The starting design is a nanobody against the multifunctional methyltransferase subunit TRM112-like protein, and it sits on the target using CDR2 and CDR3. Nothing here was measured at the bench: the structures and all effects on binding are a model's predictions.

Target sequence: MKLLTHNMLTSKCMKGVTVGYPLKINAFDVKVSEVDFNPEFVSRIIPKLDWNVLYNAAESIGQVEDMPKSIVDDYENNTDFLKKVHRVLLEVEVINGELVCPETGRKFPISNGIPNMLLNEDEV

Starting nanobody: QLQLVESGGGLVQAGGSMRLSCAASRNIAGDLTGWHRQAPGKQRELVAKIFFDMLDYADSVKGRFTISRDNTKNTVYLQMNSLKVEDTAVYYCAAFDIEDGQDYWGQGTQVTVSS

Numbering is sequential along each chain, with no antibody scheme, and residues are the nanobody's unless marked as the target's. In CDR2, Phe51 through Leu55 and Tyr57 cover a patch formed by target Thr5, Met8, Leu9, Cys13, Met117 and Leu118. CDR3 reaches target Leu4 and Met8 and lies along the target helix bearing Arg44, Ile45 and Lys48. Each variant is compared with the parent sequence, meaning the best design up to that point.

Swapping Leu55 to Ile sends computed binding sharply down. The leucine rests against target Cys13, whereas the isoleucine variant cannot be placed reliably. Branching next to the backbone may suit this stretch of CDR2 poorly.

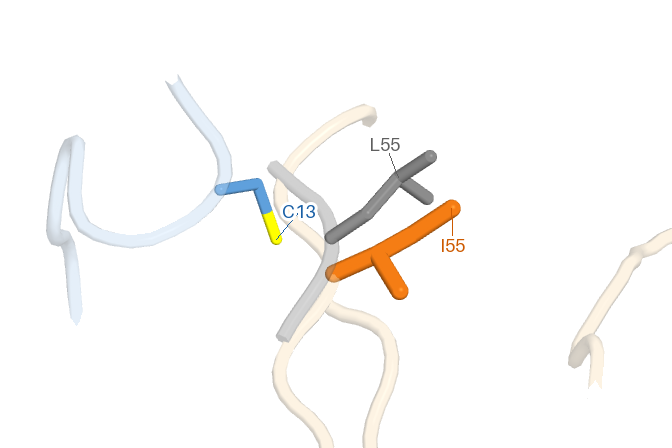
Leu55 to Ile beside target Cys13, with the old side chain gray, the new one orange and the target residue blue. Throughout, dashed lines are the polar contacts of just the one model drawn; the text follows the consensus of the predictions, so the two can differ.

Leu55 to Gln ranks lower. Glutamine only grazes target Cys13, so a polar amide seems a poor substitute for leucine's hydrophobic contact.

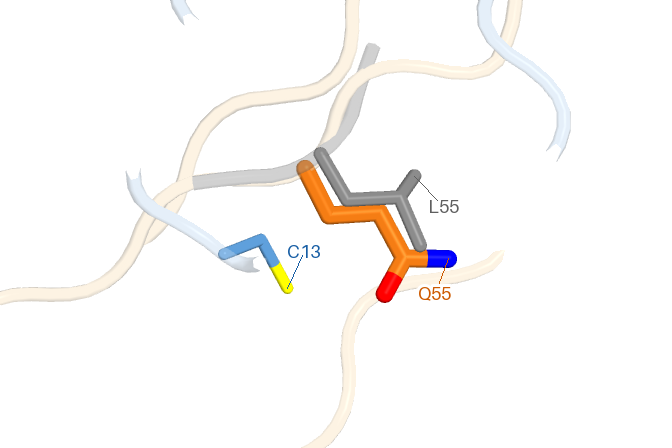
Leu55 to Gln, with target Cys13.

Asp103 to Lys is predicted to be very damaging. The aspartate forms a salt bridge with target Lys48, and reversing its charge leaves no dependable pose. Repulsion between the two lysines is a plausible cause.

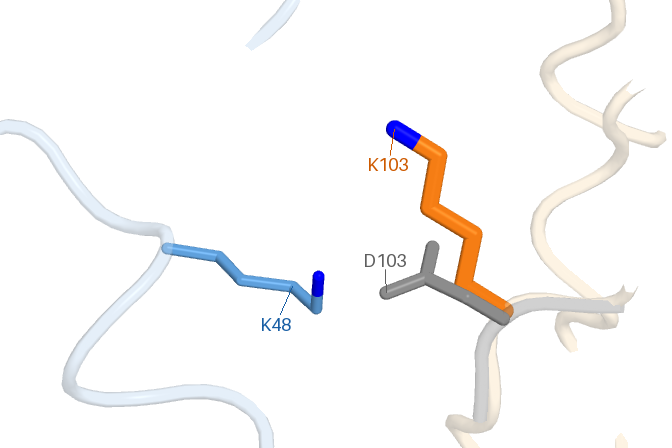
Asp103 to Lys laid onto the parent's pose, with target Lys48.

Combining Phe51 to Leu, Ile98 to Pro and Asp103 to Gly makes the nanobody much less likely to bind, by the model. In the parent, Phe51 covers target Thr5, Met8 and Leu9, Ile98 meets target Leu4, and Asp103 supplies the salt bridge. The variant has no trustworthy placement. Losing the charge or constraining CDR3 with proline could be responsible, but the swaps cannot be separated.

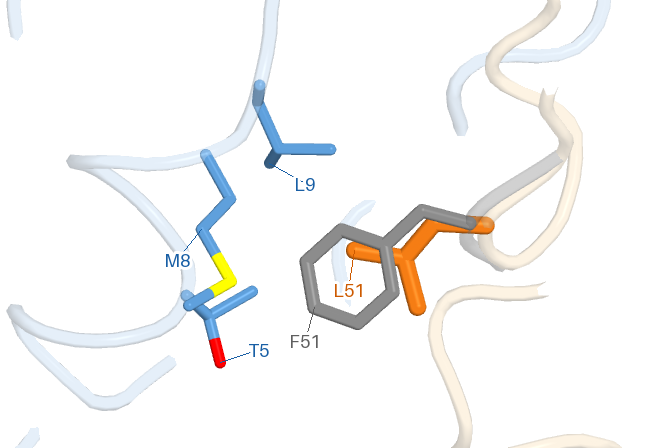
Phe51 to Leu laid onto the parent's pose, with target Thr5, Met8 and Leu9.

With Ile98 to Leu, computed binding goes up. Leucine keeps the contact with target Leu4 and also reaches target Met8, a helical turn away. Moving the branch outward apparently fits this hydrophobic surface better, and Leu98 joins the parent sequence.

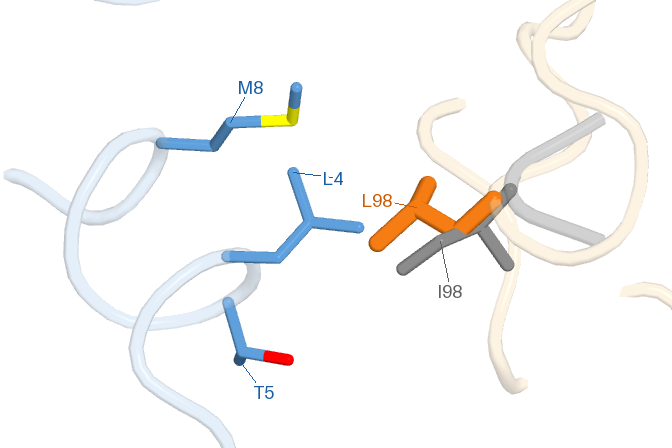
Ile98 to Leu, with target Leu4, Thr5 and Met8.

Tyr57 to Ser is predicted to be damaging. The tyrosine leans on target Cys13, while serine, probably too short to span the gap, makes no consistent target contact.

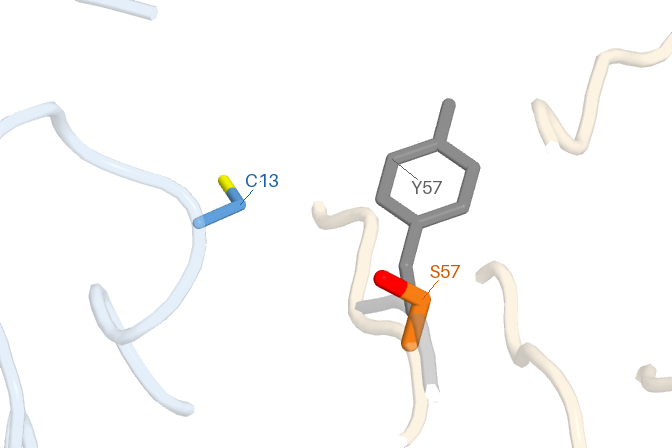
Tyr57 to Ser, with target Cys13.

Asp53 to Glu ranks far lower. Aspartate touches target Leu118, and glutamate adds target Met117, but Phe52 loses target Thr5 and Met54 loses target Met117. Since the charge is unchanged, the extra length seems to unseat the neighbouring residues.

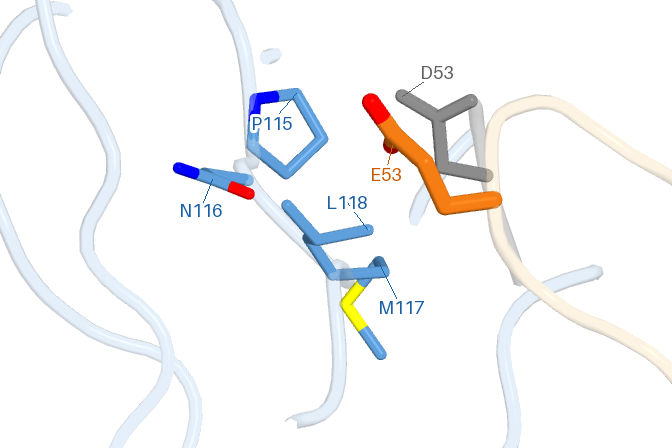
Asp53 to Glu, with target Pro115 through Leu118.

Computed binding drops steeply with Asp100 to Glu. Either residue hydrogen-bonds through its backbone to target Arg44. In the variant, Gly101 gains a backbone bond to that arginine while Gln102 loses its contact with it. This suggests a shift in CDR3, though the contacts do not explain so large a penalty.

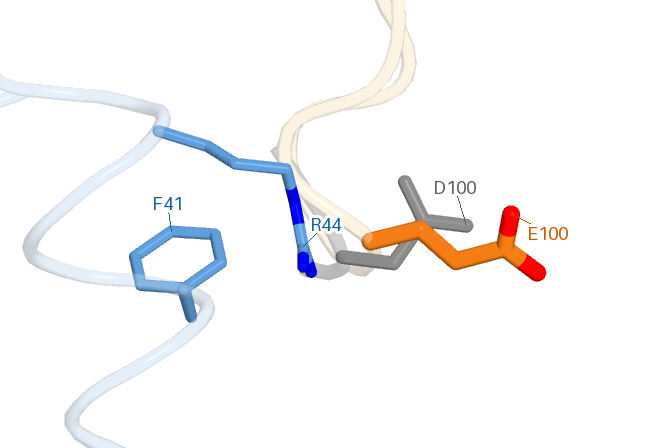
Asp100 to Glu, with target Phe41 and Arg44.

Phe51 to Leu together with Asp53 to Thr is predicted to be advantageous. Leu51 keeps target Leu9 but gives up target Thr5 and Met8. Thr53 stays against target Leu118 and adds a hydrogen bond to the backbone of target Met117. Further along, Asp56 now meets target Thr10, and framework Asp59 forms a salt bridge with target Lys12. CDR2 may be settling closer to the target's loops, although neither swap can take the credit alone. Both are carried forward.

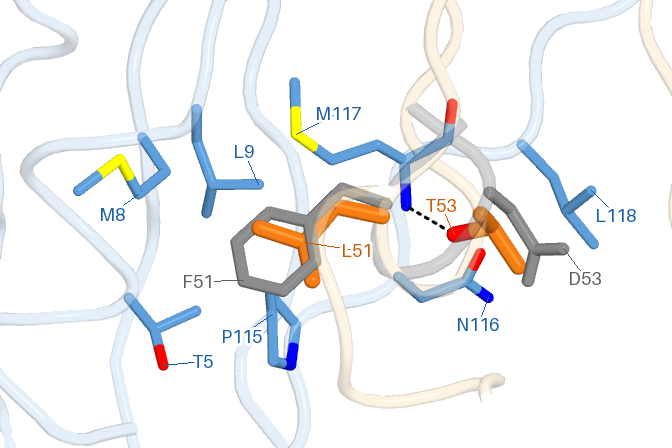
Phe51 to Leu and Asp53 to Thr, with target Thr5, Met8, Leu9 and Pro115 through Leu118.

The pair Thr53 to Asn and Asp103 to Tyr ranks far below this new parent. Thr53 had bonded to target Met117 and Asp103 to target Lys48, and with both replaced the model finds no convincing arrangement. Tyrosine cannot form the salt bridge, which makes it a reasonable suspect.

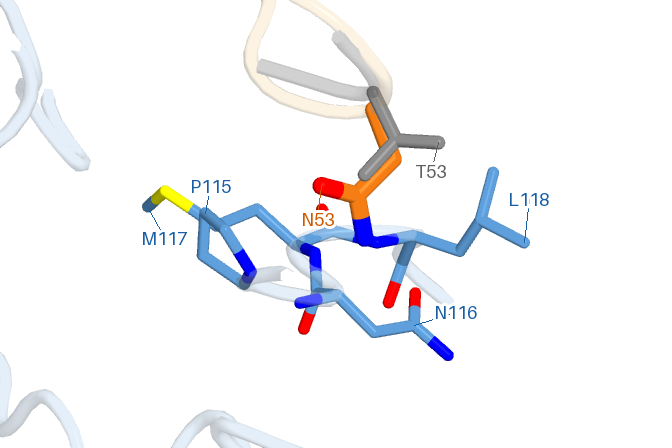
Thr53 to Asn laid onto the parent's pose, with target Pro115 through Leu118.

Changing Asp100 to Thr, Gly101 to Ala and Gln102 to Leu makes binding more likely, by the model. Thr100 preserves the backbone hydrogen bond to target Arg44, and Leu102 lies against that arginine as glutamine did. Where Gly101 only skimmed the helix, Ala101 nestles against target Phe41, Arg44 and Ile45. A methyl group filling a small hollow is an appealing explanation, but it is not tested alone. All three swaps enter the parent sequence.

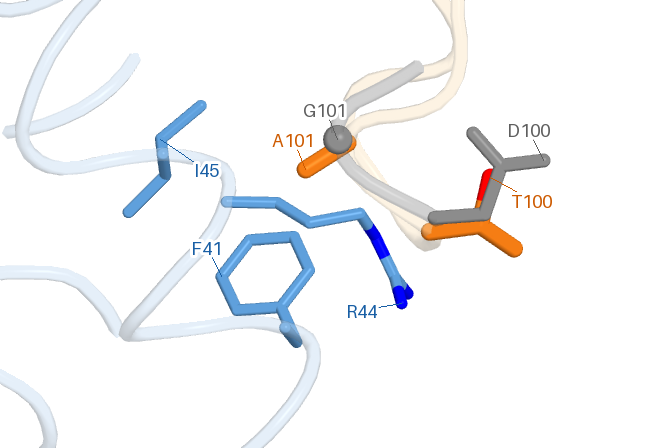
Gly101 to Ala and Asp100 to Thr, with target Phe41, Arg44 and Ile45.

Met54 to Ala brings a large fall in computed binding. Methionine spans target Leu9, Thr10 and Met117, linking segments from opposite ends of the target chain, while alanine reaches only target Met117. Leu55 picks up target Cys13, and Phe96 and Leu98 pick up target Met8, but these contacts apparently cannot replace the long, flexible side chain.

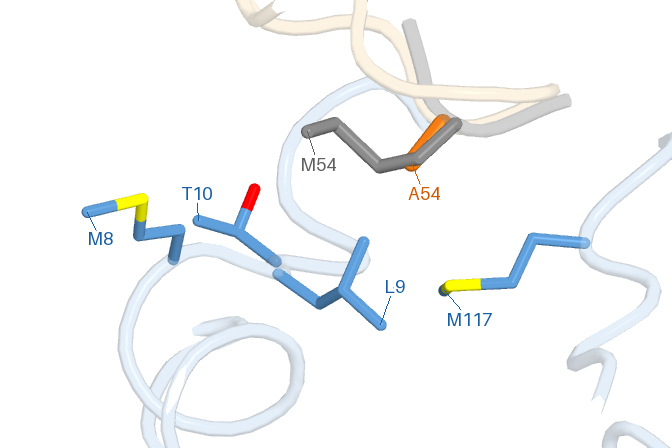
Met54 to Ala, with target Met8, Leu9, Thr10 and Met117.

Leu51 to Tyr with Thr53 to Arg is predicted to be severely damaging. Both larger residues touch more of the target, Tyr51 adding target Met8 and Arg53 lying across target Met117 and Leu118. However, the threonine's hydrogen bond disappears, Met54 and Asp56 leave target Thr10, and framework Lys62 loses a bond it makes in the parent to the backbone of target Met14. The added bulk may prop this side of the interface open.

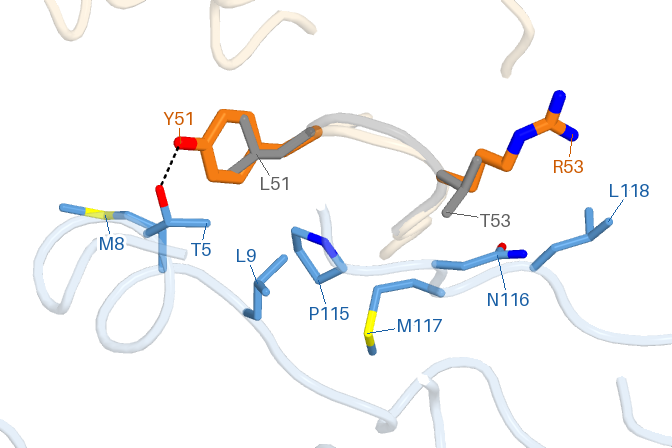
Thr53 to Arg and Leu51 to Tyr, with target Thr5, Met8, Leu9 and Pro115 through Leu118.

A variant carrying Thr53 to Asn and Leu102 to Lys ranks lower. Asparagine keeps the bond to the target Met117 backbone and adds one to target Asn116, while lysine still contacts target Arg44. The contacts alone do not explain the decline. A positive charge beside the arginine could be the cost, though the asparagine may also contribute.

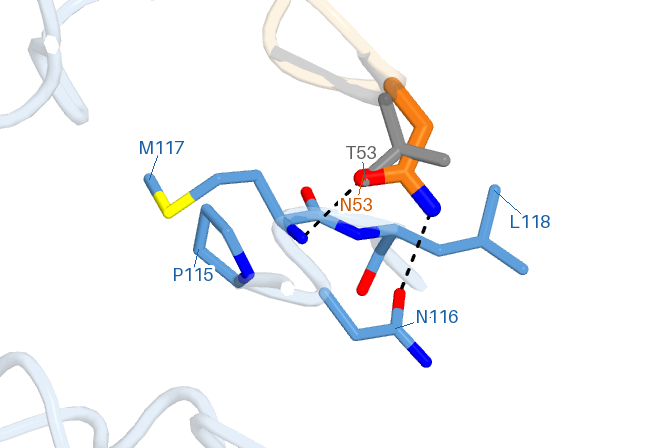
Thr53 to Asn, with target Pro115 through Leu118.

Leu51 to Val plus Asp56 to Leu leaves the nanobody far less likely to bind, by the model. Valine loses target Leu9 and only brushes target Met8. Leu56 keeps target Thr10 and adds target Cys13, and Phe52, Met54 and Leu98 gain contacts too. Meanwhile, Thr53 loses its bond to the target Met117 backbone, and Lys62 loses both its bond to the target Lys12 backbone and its contact with target Cys13. Extra hydrophobic contact looks like a poor trade for those hydrogen bonds.

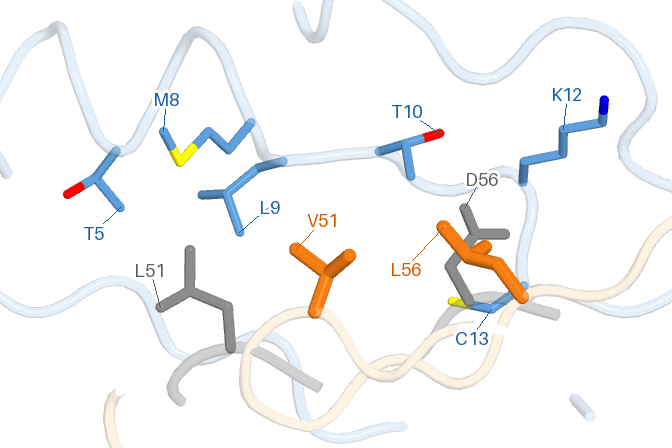
Asp56 to Leu and Leu51 to Val, with target Thr5, Met8, Leu9, Thr10, Lys12 and Cys13.

Leu102 to Phe is predicted to be tolerated, ranking about level with the parent. Either side chain lies against target Arg44, and the ring offers no evident advantage, so Leu102 stays.

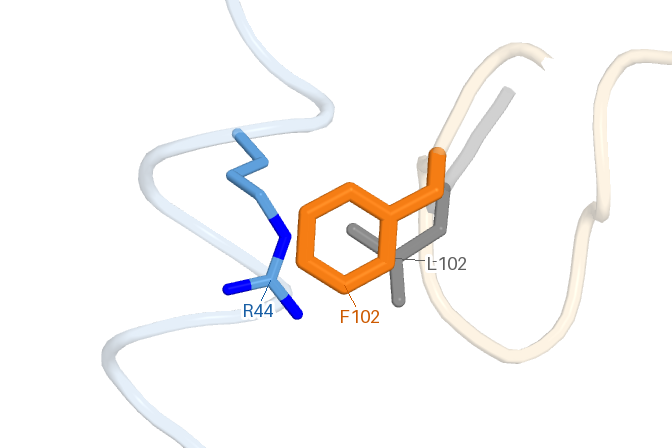
Leu102 to Phe, with target Arg44.

Computed binding hardly moves with Tyr57 to Met. Methionine makes only glancing contact with target Cys13, yet avoids the penalty seen earlier with serine. Some side-chain bulk may be enough here, and the parent keeps Tyr57.

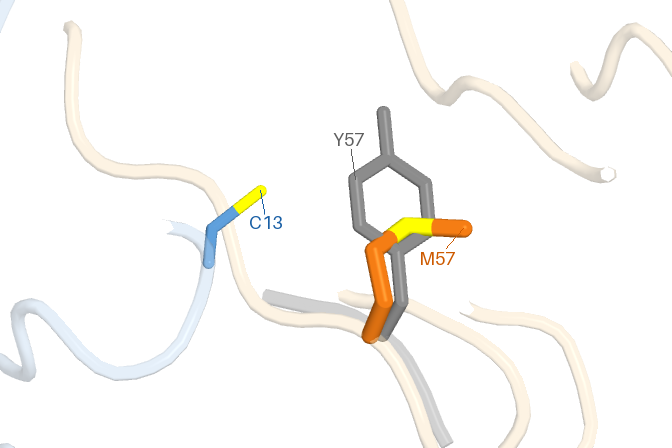
Tyr57 to Met, with target Cys13.

Phe96 to Tyr combined with Leu102 to Arg ranks much lower. In the parent, Phe96 sits against target Ile45 and Lys48, and Leu102 against target Arg44, but the variant's position is too uncertain to read contacts from. A buried hydroxyl or repulsion between arginines could each hurt, and the latter would agree with the Lys102 variant.

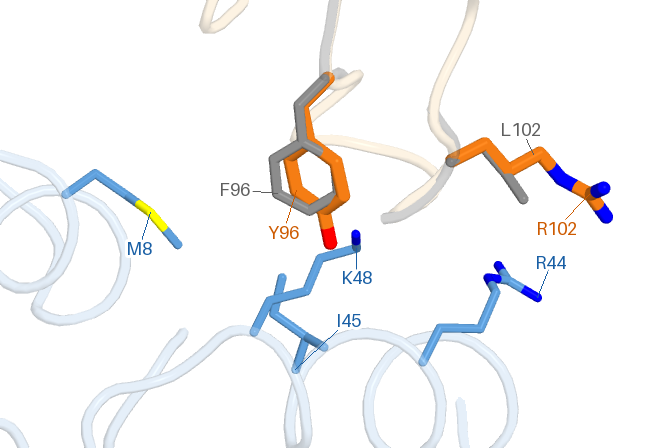
Phe96 to Tyr and Leu102 to Arg laid onto the parent's pose, with target Met8, Arg44, Ile45 and Lys48.

For Leu51 to Ile with Asp103 to Tyr, computed binding goes far down. The swaps alter the residue touching target Leu9 and remove the charged partner of target Lys48, and no reliable complex emerges. Every variant lacking Asp103 behaves this way, so little can be concluded about Ile51 itself.

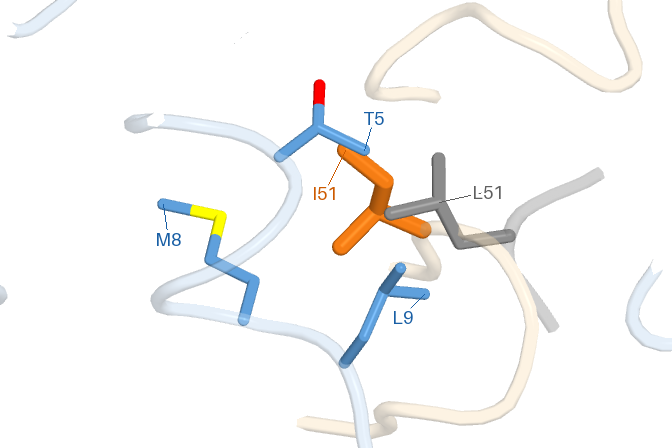
Leu51 to Ile, with target Thr5, Met8 and Leu9.

The best design overall carries Phe51 to Leu, Asp53 to Thr, Ile98 to Leu, Asp100 to Thr, Gly101 to Ala and Gln102 to Leu. It ranks far higher than the start, and its interface is predicted with confidence.

Final nanobody: QLQLVESGGGLVQAGGSMRLSCAASRNIAGDLTGWHRQAPGKQRELVAKILFTMLDYADSVKGRFTISRDNTKNTVYLQMNSLKVEDTAVYYCAAFDLETALDYWGQGTQVTVSS

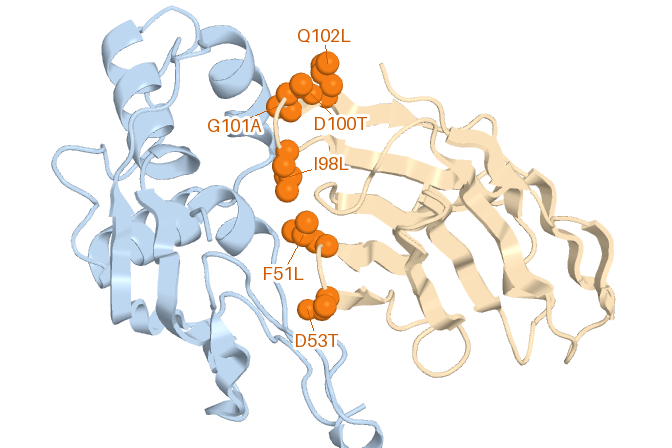
The whole final complex, with the target pale blue, the nanobody pale orange and the side chains that differ from the start as orange spheres.

Along the target helix running from Phe41 to Lys48, the predictions favor an acidic anchor beside hydrophobic packing. Asp103 pairs with target Lys48, Phe96 and the small Ala101 cover target Ile45, and leucine or phenylalanine at 102 lies against target Arg44. Position 100 bonds through its backbone and accommodates threonine in the best design. On the other target helix, leucine is preferred to isoleucine at 98, although only its contact with target Leu4 persists in the final complex.

Against the target's loops, the predictions favor Leu51 paired with a compact hydrogen-bonding Thr53, a long hydrophobic Met54, leucine retained at 55 and a sizeable residue at 57. Asp56 and the framework residues Asp59 and Lys62 extend this surface along the target loop from Thr10 to Met14. The model argues against replacing Asp103, shrinking Met54 or Tyr57, and putting glutamate at 53 or 100. Positive charge at 102 and bulky residues at both 51 and 53 also look unfavorable, though that evidence comes from combined swaps. Added contacts are a poor guide by themselves, and the favored designs gain them while keeping the salt bridge to target Lys48 and the hydrogen bonds already made to the target's backbone.